Biochemist: The target is the DUF448 domain-containing protein from Helicobacter: MRNPKQTRMCIACRKRFHQSLILRLQAREAVLCVFSGSGRSFYVCKECQANPKTLKSITKRYKILEVSEGVNTIWKK

The starting nanobody, numbered sequentially, is: QVQLQESGGGLVQPGGSLRLSCAASGTIDAGFLAGWYRQAPGKERELVASISSDGETRYAESVEGRFTISRDNVKNTLYLQMNSLKPEDTAMYYCRDQLTNSWGQGTQVTVSS

Predicted complex (target, then binder):
């Protein structure tokens, strides 16, 4: 399914990926979470997840004080 | 890879104080996001306090004003100063490096008369 409406941009590398291949996240009250259906969100591709600098930069950009267990479960995969 | 070891737990009477330490082996850099968690019997593990790389802190409502998180980046050590302890603070306390998702083995804090 190569529909432009179904691609999303990774905030780290700025490349576009099909929405099924990219992790959708959100920051809620300084907690980094997997997107739960509403609110502002952003995306991180699998290649950028493998870069240890990516998570560090996200936690600084969004002023994260806690990385949720849901993110930790998915991020390593 | 970061290995974490907590210490400083023990038995203390209500109103007492304890200082927990979390020694990190391996490299901790300025981007380190750290926290203290606790798990009481029959409850889920909860965040007690966290500190960001730029020194911003967050506390659980139940401990705010009584607990203070701090970090010594030279010694790679995370601290939790616990004052005015209450029986409901009884739990196993864990430190966590949130960027690597590394956990210590925990140190028991028991507040009882």
């Amino acid at each position: 399914m190569r529909n432009p409406k179904q691609t999303r941009m990774c905030i780290a590398c700025r490349k576009r990926f099909h929405q099924s291949l990219i992790l959708r996240l959100q920051a809620r009250e300084a907690v980094l979470c997997v997107f739960s259906g509403s609110g502002r969100s952003f995306y991180v591709c699998k290649e950028c997840q493998a870069n240890p600098k990516t998570l560090k930069s996200i936690t600084k950009r969004y002023k994260i004080l806690e990385v949720s267990e849901g993110v930790n479960t998915i991020w390593k995969k | 890879q970061v290995q974490l070891q907590e210490s400083g737990g023990g038995l203390v009477q209500p109103g007492g104080s304890l200082r927990l330490s979390c020694a990190a082996s391996g490299t901790i850099d300025a981007g380190f996001l750290a926290g203290w968690y606790r798990q009481a019997p029959g409850k889920e593990r909860e965040l007690v306090a966290s500190i960001s790389s730029d020194g911003e802190t967050r506390y659980a409502e139940s401990v705010e004003g009584r607990f203070t998180i701090s970090r010594d980046n030279v010694k790679n050590t995370l601290y939790l100063q616990m004052n005015s302890l209450k029986p409901e603070d009884t739990a196993m306390y864990y430190c966590r490096d949130q960027l690597t998702n590394s956990w210590g083995q925990g140190t028991q804090v028991t507040v009882s008369s």

Structural biologist: All structures and changes in binding here are computed predictions, unconfirmed by measurement.

Biochemist: The first trial mutates binder F to Y at position 32 in CDR1 and E to R at position 56 in CDR2. What changes?

Structural biologist: F32 has no stable contact, and E56 grazes target K63 and L65. The pair ranks higher and becomes the reference. Y32 rests against target K56, while R56 lies against K63 and L65 and hydrogen-bonds to K63's backbone. Either mutation could explain the gain.

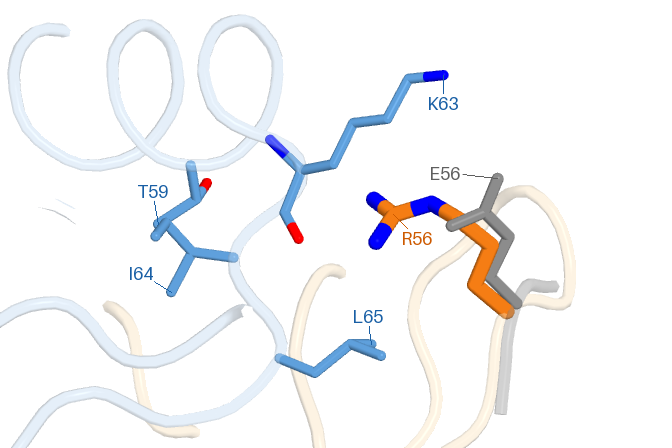
E to R at position 56 near target K63 and L65, with old side chains gray, new ones orange and target residues blue. Dashes in these pictures mark polar contacts in a single prediction; the text follows the consensus of the predictions, so the two can differ.

Biochemist: What about T to F at position 57 and, in CDR3, L to E at position 99?

Structural biologist: T57 brushes target L65; L99 lies against target L55 and K56. This ranks lower. F57 adds nothing, and E99 hydrogen-bonds to target T59 but leaves L55, plausibly sacrificing useful hydrophobic contact.

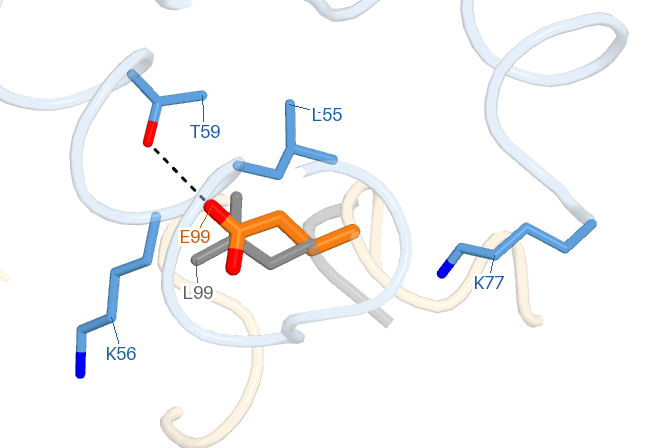
L to E at position 99, with target L55, K56 and T59.

Biochemist: And L to R at position 33, with S to D at positions 50 and 52?

Structural biologist: L33 contacts target T59, I64 and L65. S50 hydrogen-bonds to L65's backbone, and S52 skims that residue. The variant ranks far lower, with no reliable placement on the target. Three charges probably suit this largely hydrophobic patch poorly.

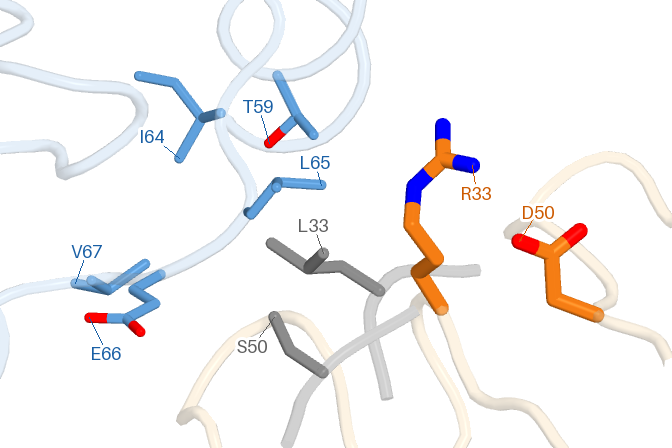
Mutations at positions 33 and 50, with target I64 and L65.

Biochemist: Next come D to E at position 29, L to V at position 33 and Q to M at position 98.

Structural biologist: D29 salt-bridges target K56, L33 occupies that patch, and Q98 hydrogen-bonds to the backbone of target L65 and V67. Together they rank higher, giving a new reference. Binder E29 only grazes K56, V33 retains T59 and L65, and M98 lies along L65, E66 and V67. Framework Y37 and R45 now engage target E66 and E69, so the interface may settle better overall.

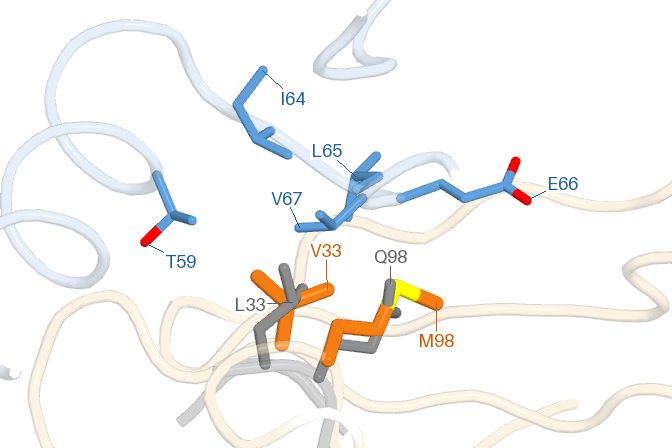
Mutations at positions 98 and 33, with target T59, L65 and V67.

Biochemist: How about S to V at position 50, R to D at position 56 and T to M at position 57?

Structural biologist: S50 and R56 hydrogen-bond to the target backbone at L65 and K63; T57 is marginal. The ranking is far lower, and the binding arrangement uncertain. Neither V nor D can donate those side-chain bonds, which may contribute.

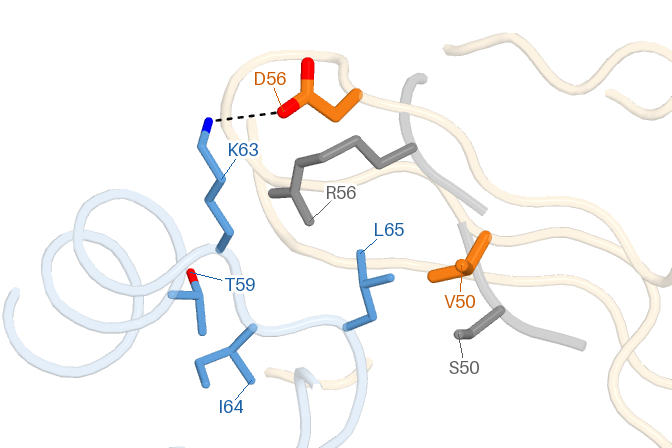
Mutations at positions 56 and 50, with target K63 and L65.

Biochemist: Then S to T at position 50, R to F at position 96 and T to D at position 100?

Structural biologist: S50 bonds to target L65, R96 in CDR3 bonds to target V67's backbone, and T100 brushes target K77. This ranks far lower. T50 keeps its bond, but F96 and D100 find no lasting partner, and Y37 and R45 lose theirs. Removing arginine near the target's glutamates is a plausible cause.

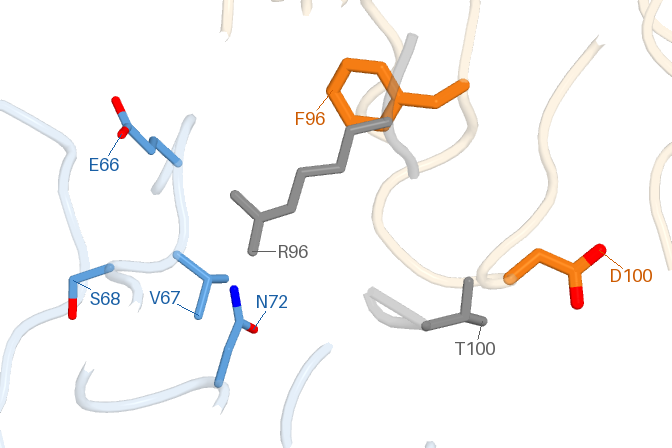
Mutations at positions 96 and 100, with target E66 and V67.

Biochemist: What of G to W at position 31, S to A at position 52 and S to D at position 53?

Structural biologist: G31 and S52 skim target K56 and L65, respectively; S53 has no regular partner. The combination ranks higher and is the new reference. W31 makes no persistent contact and A52 only light ones, while D53 salt-bridges target K60. That pairing may help, though it is not tested alone.

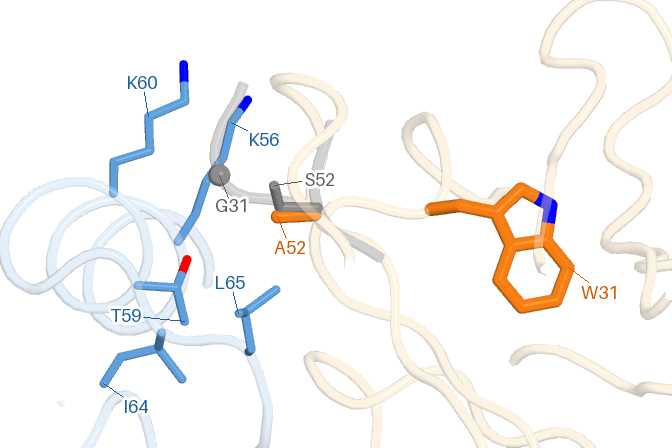
Mutations at positions 52 and 31, with target K56 and L65.

Biochemist: Now Y to R at position 32, I to V at position 51 and D to I at position 53.

Structural biologist: Y32 hydrogen-bonds to target K56 and leans on K56 and K60. I51 grazes target L65, and D53 pairs with K60. The result ranks far lower, without a dependable model of the complex. Adding positive charge and removing negative charge beside these lysines is probably unfavorable.

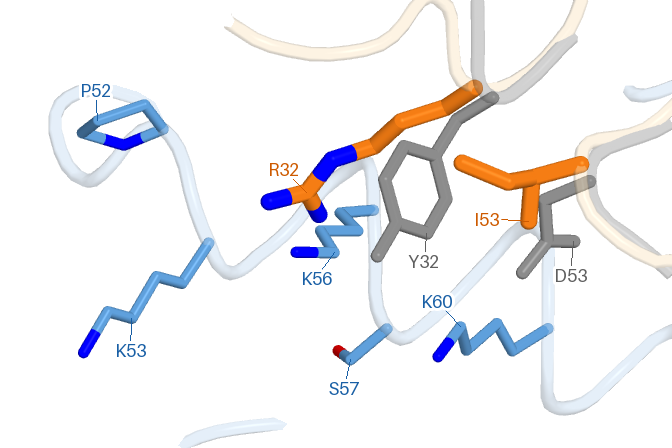
Mutations at positions 32 and 53, overlaid on the earlier pose, with target K56 and K60.

Biochemist: And E to D at position 29 with N to T at position 101?

Structural biologist: Binder E29 salt-bridges target K56 in this reference, and N101 rests on target N72. The pair ranks lower. D29 keeps the bridge, but T101 scarcely reaches N72, and binder R45 and W103 lose target E69. Loosening at that helix may be responsible.

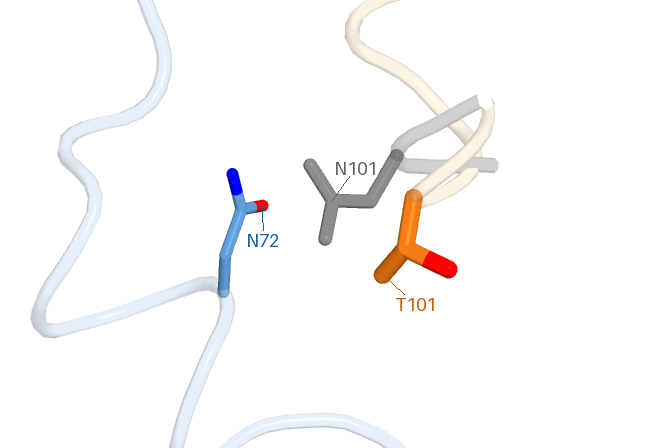
N to T at position 101, with target N72.

Biochemist: What happens with I to T at position 28 and D to E at position 54?

Structural biologist: Neither original residue holds a target contact. The ranking is about level, so the reference stays. The replacements also lack partners, which probably explains the tolerance.

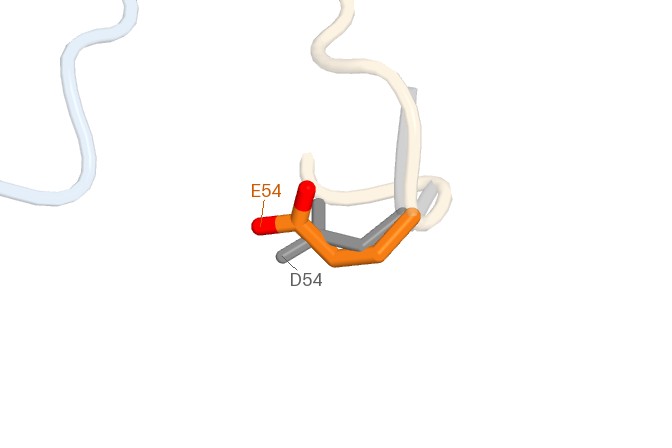
D to E at position 54, with no target residue close enough to draw.

Biochemist: Take Y to R at position 32, T to I at position 57 and L to Y at position 99.

Structural biologist: Y32 sits against target K56 and K60, T57 brushes target L65, and L99 covers target L55 and K56. This ranks far lower. R32 disengages, I57 stays marginal, and Y99 trades L55 for K60. Repulsion between R32 and the lysines could contribute, as could losing L55.

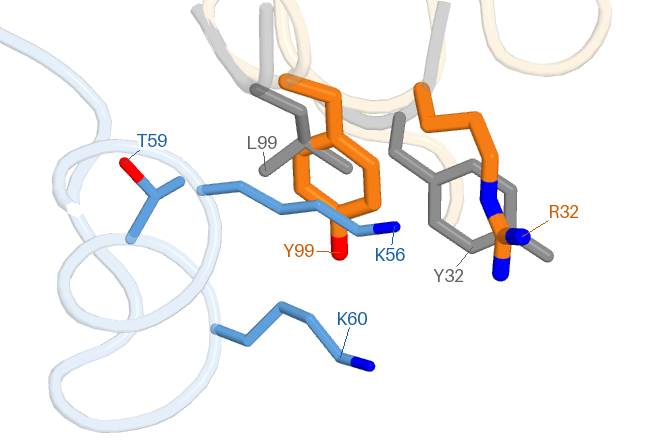
Mutations at positions 99 and 32 near target K56 and K60, with the old binder overlaid on the new pose.

Biochemist: How do Y to N at position 32 and N to R at position 101 fare?

Structural biologist: They replace contacts with the target's two lysines and N72. The design ranks lower. N32 hydrogen-bonds to target T59 instead, and R101 reaches target N72, W75 and K77. Losing the ring and placing like charge near K77 may outweigh those contacts.

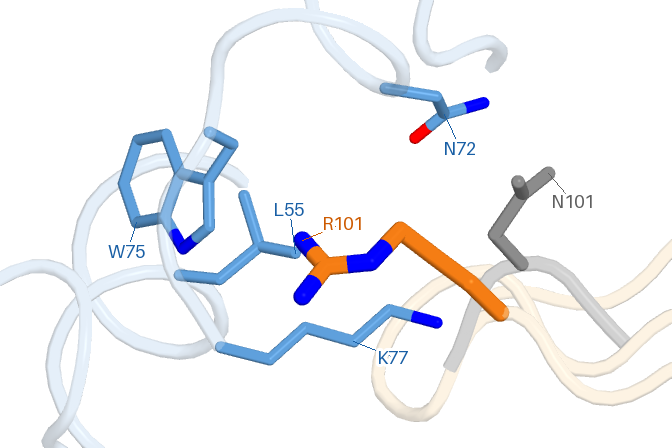
N to R at position 101, with target N72, W75 and K77.

Biochemist: And V to F at position 33 with R to I at position 56?

Structural biologist: V33 touches target T59 and L65, and R56 bonds to target K63. Their replacement ranks lower. F33 contacts more residues, adding I64 through V67 in a continuous stretch, while I56 loses K63. The ring may be too bulky, though the contacts do not establish that.

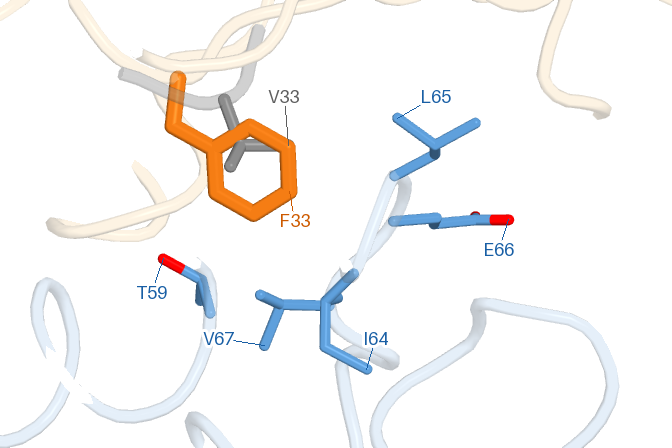
V to F at position 33, with target T59, I64 and L65.

Biochemist: What about E to S at position 29, Y to F at position 32 and D to Q at position 53?

Structural biologist: All three make polar contacts with target K56 or K60. The variant ranks about the same, leaving the reference in place. Both salt bridges and the hydrogen bond disappear, yet F32 still lies against both lysines. Aromatic contact with their long carbon chains seems to matter more than charge pairing.

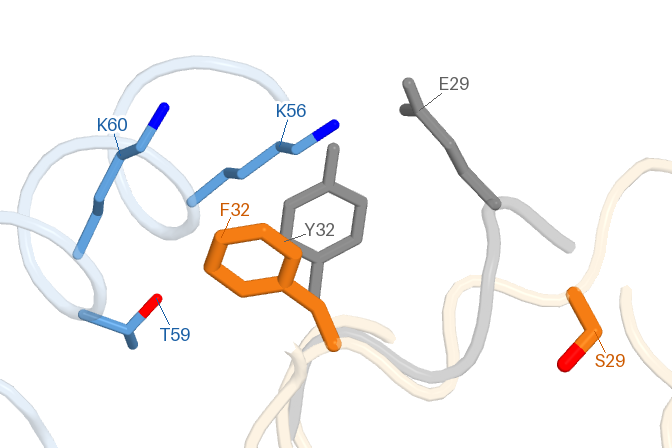
Mutations at positions 32 and 29, with target K56 and K60.

Biochemist: Consider S to T at position 50, I to V at position 51 and R to L at position 56.

Structural biologist: S50 and R56 supply backbone hydrogen bonds, while I51 skims target L65. The set ranks lower. T50 and L56 press against L65 without those bonds, V51 remains peripheral, and R45 loses target E69. Hydrophobic contact apparently does not compensate.

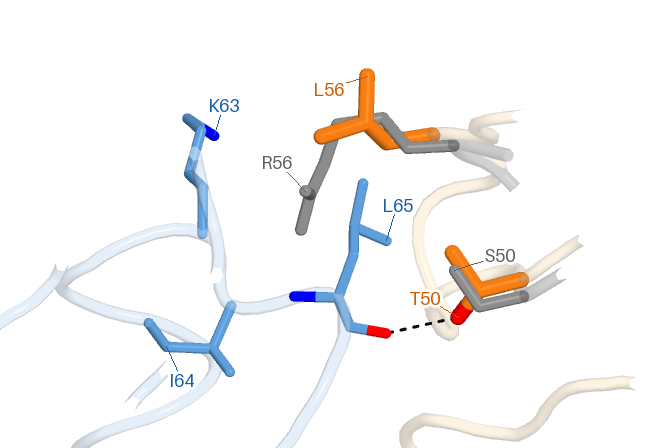
Mutations at positions 56 and 50, with target K63 and L65.

Biochemist: And E to D at position 29, R to S at position 56 and R to K at position 58?

Structural biologist: Binder E29 pairs with target K56, R56 bonds to target K63, and R58 contacts target L65 and the backbone of target E29. The ranking is essentially unchanged, and the reference stands. D29 keeps its bridge and K58 keeps L65, but both arginines' backbone bonds vanish, suggesting neither is essential.

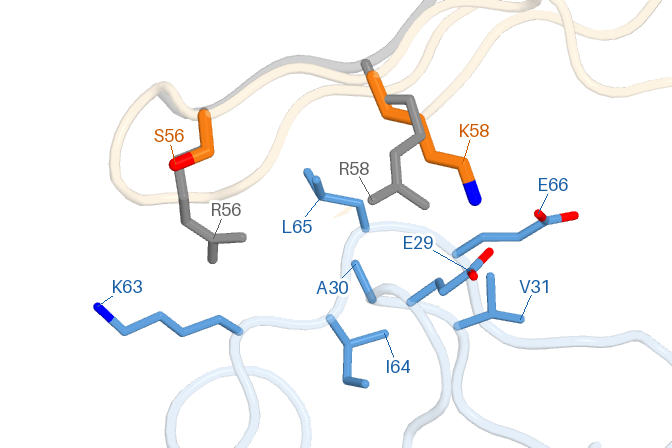
Mutations at positions 58 and 56, with target E29, K63 and L65.

Biochemist: Which design is best overall?

Structural biologist: The one combining the mutations of trials 1, 4 and 7. It ranks far higher than the start, with a confidently predicted interface: QVQLQESGGGLVQPGGSLRLSCAASGTIEAWYVAGWYRQAPGKERELVASIADDGRTRYAESVEGRFTISRDNVKNTLYLQMNSLKPEDTAMYYCRDMLTNSWGQGTQVTVSS

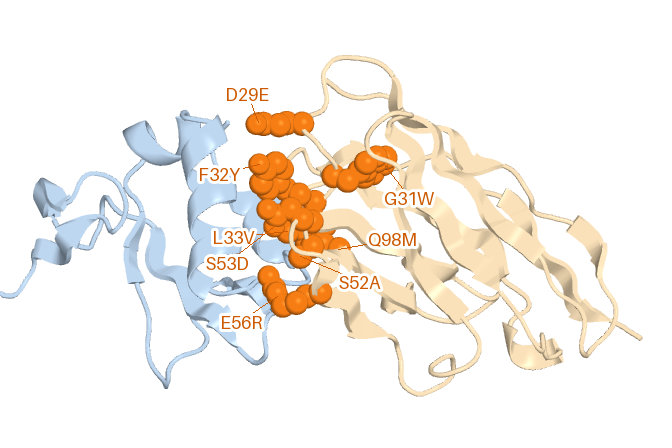
The final complex, target pale blue and binder pale orange, with side chains that differ from the start as orange spheres.

Biochemist: What does this target want from a binder?

Structural biologist: The predictions favor an aromatic residue at binder position 32 against target K56 and K60, and leucine at 99 against L55. Along the target loop around L65, they favor compact, hydrophobic V33, flexible M98 and small, hydrogen-bonding S50. Binder R96, Y37, R45 and N101 supply polar or charged partners for the stretch from target E66 to N72. Acids at 29 and 53 fit but appear dispensable, and 56 tolerates arginine or serine.

The predictions disfavor positive charge at 32 or 101, charges crowded around target L65, bulk at 33, and acidic or hydrophobic residues at 56. Because every trial combines mutations, these individual preferences remain inferences.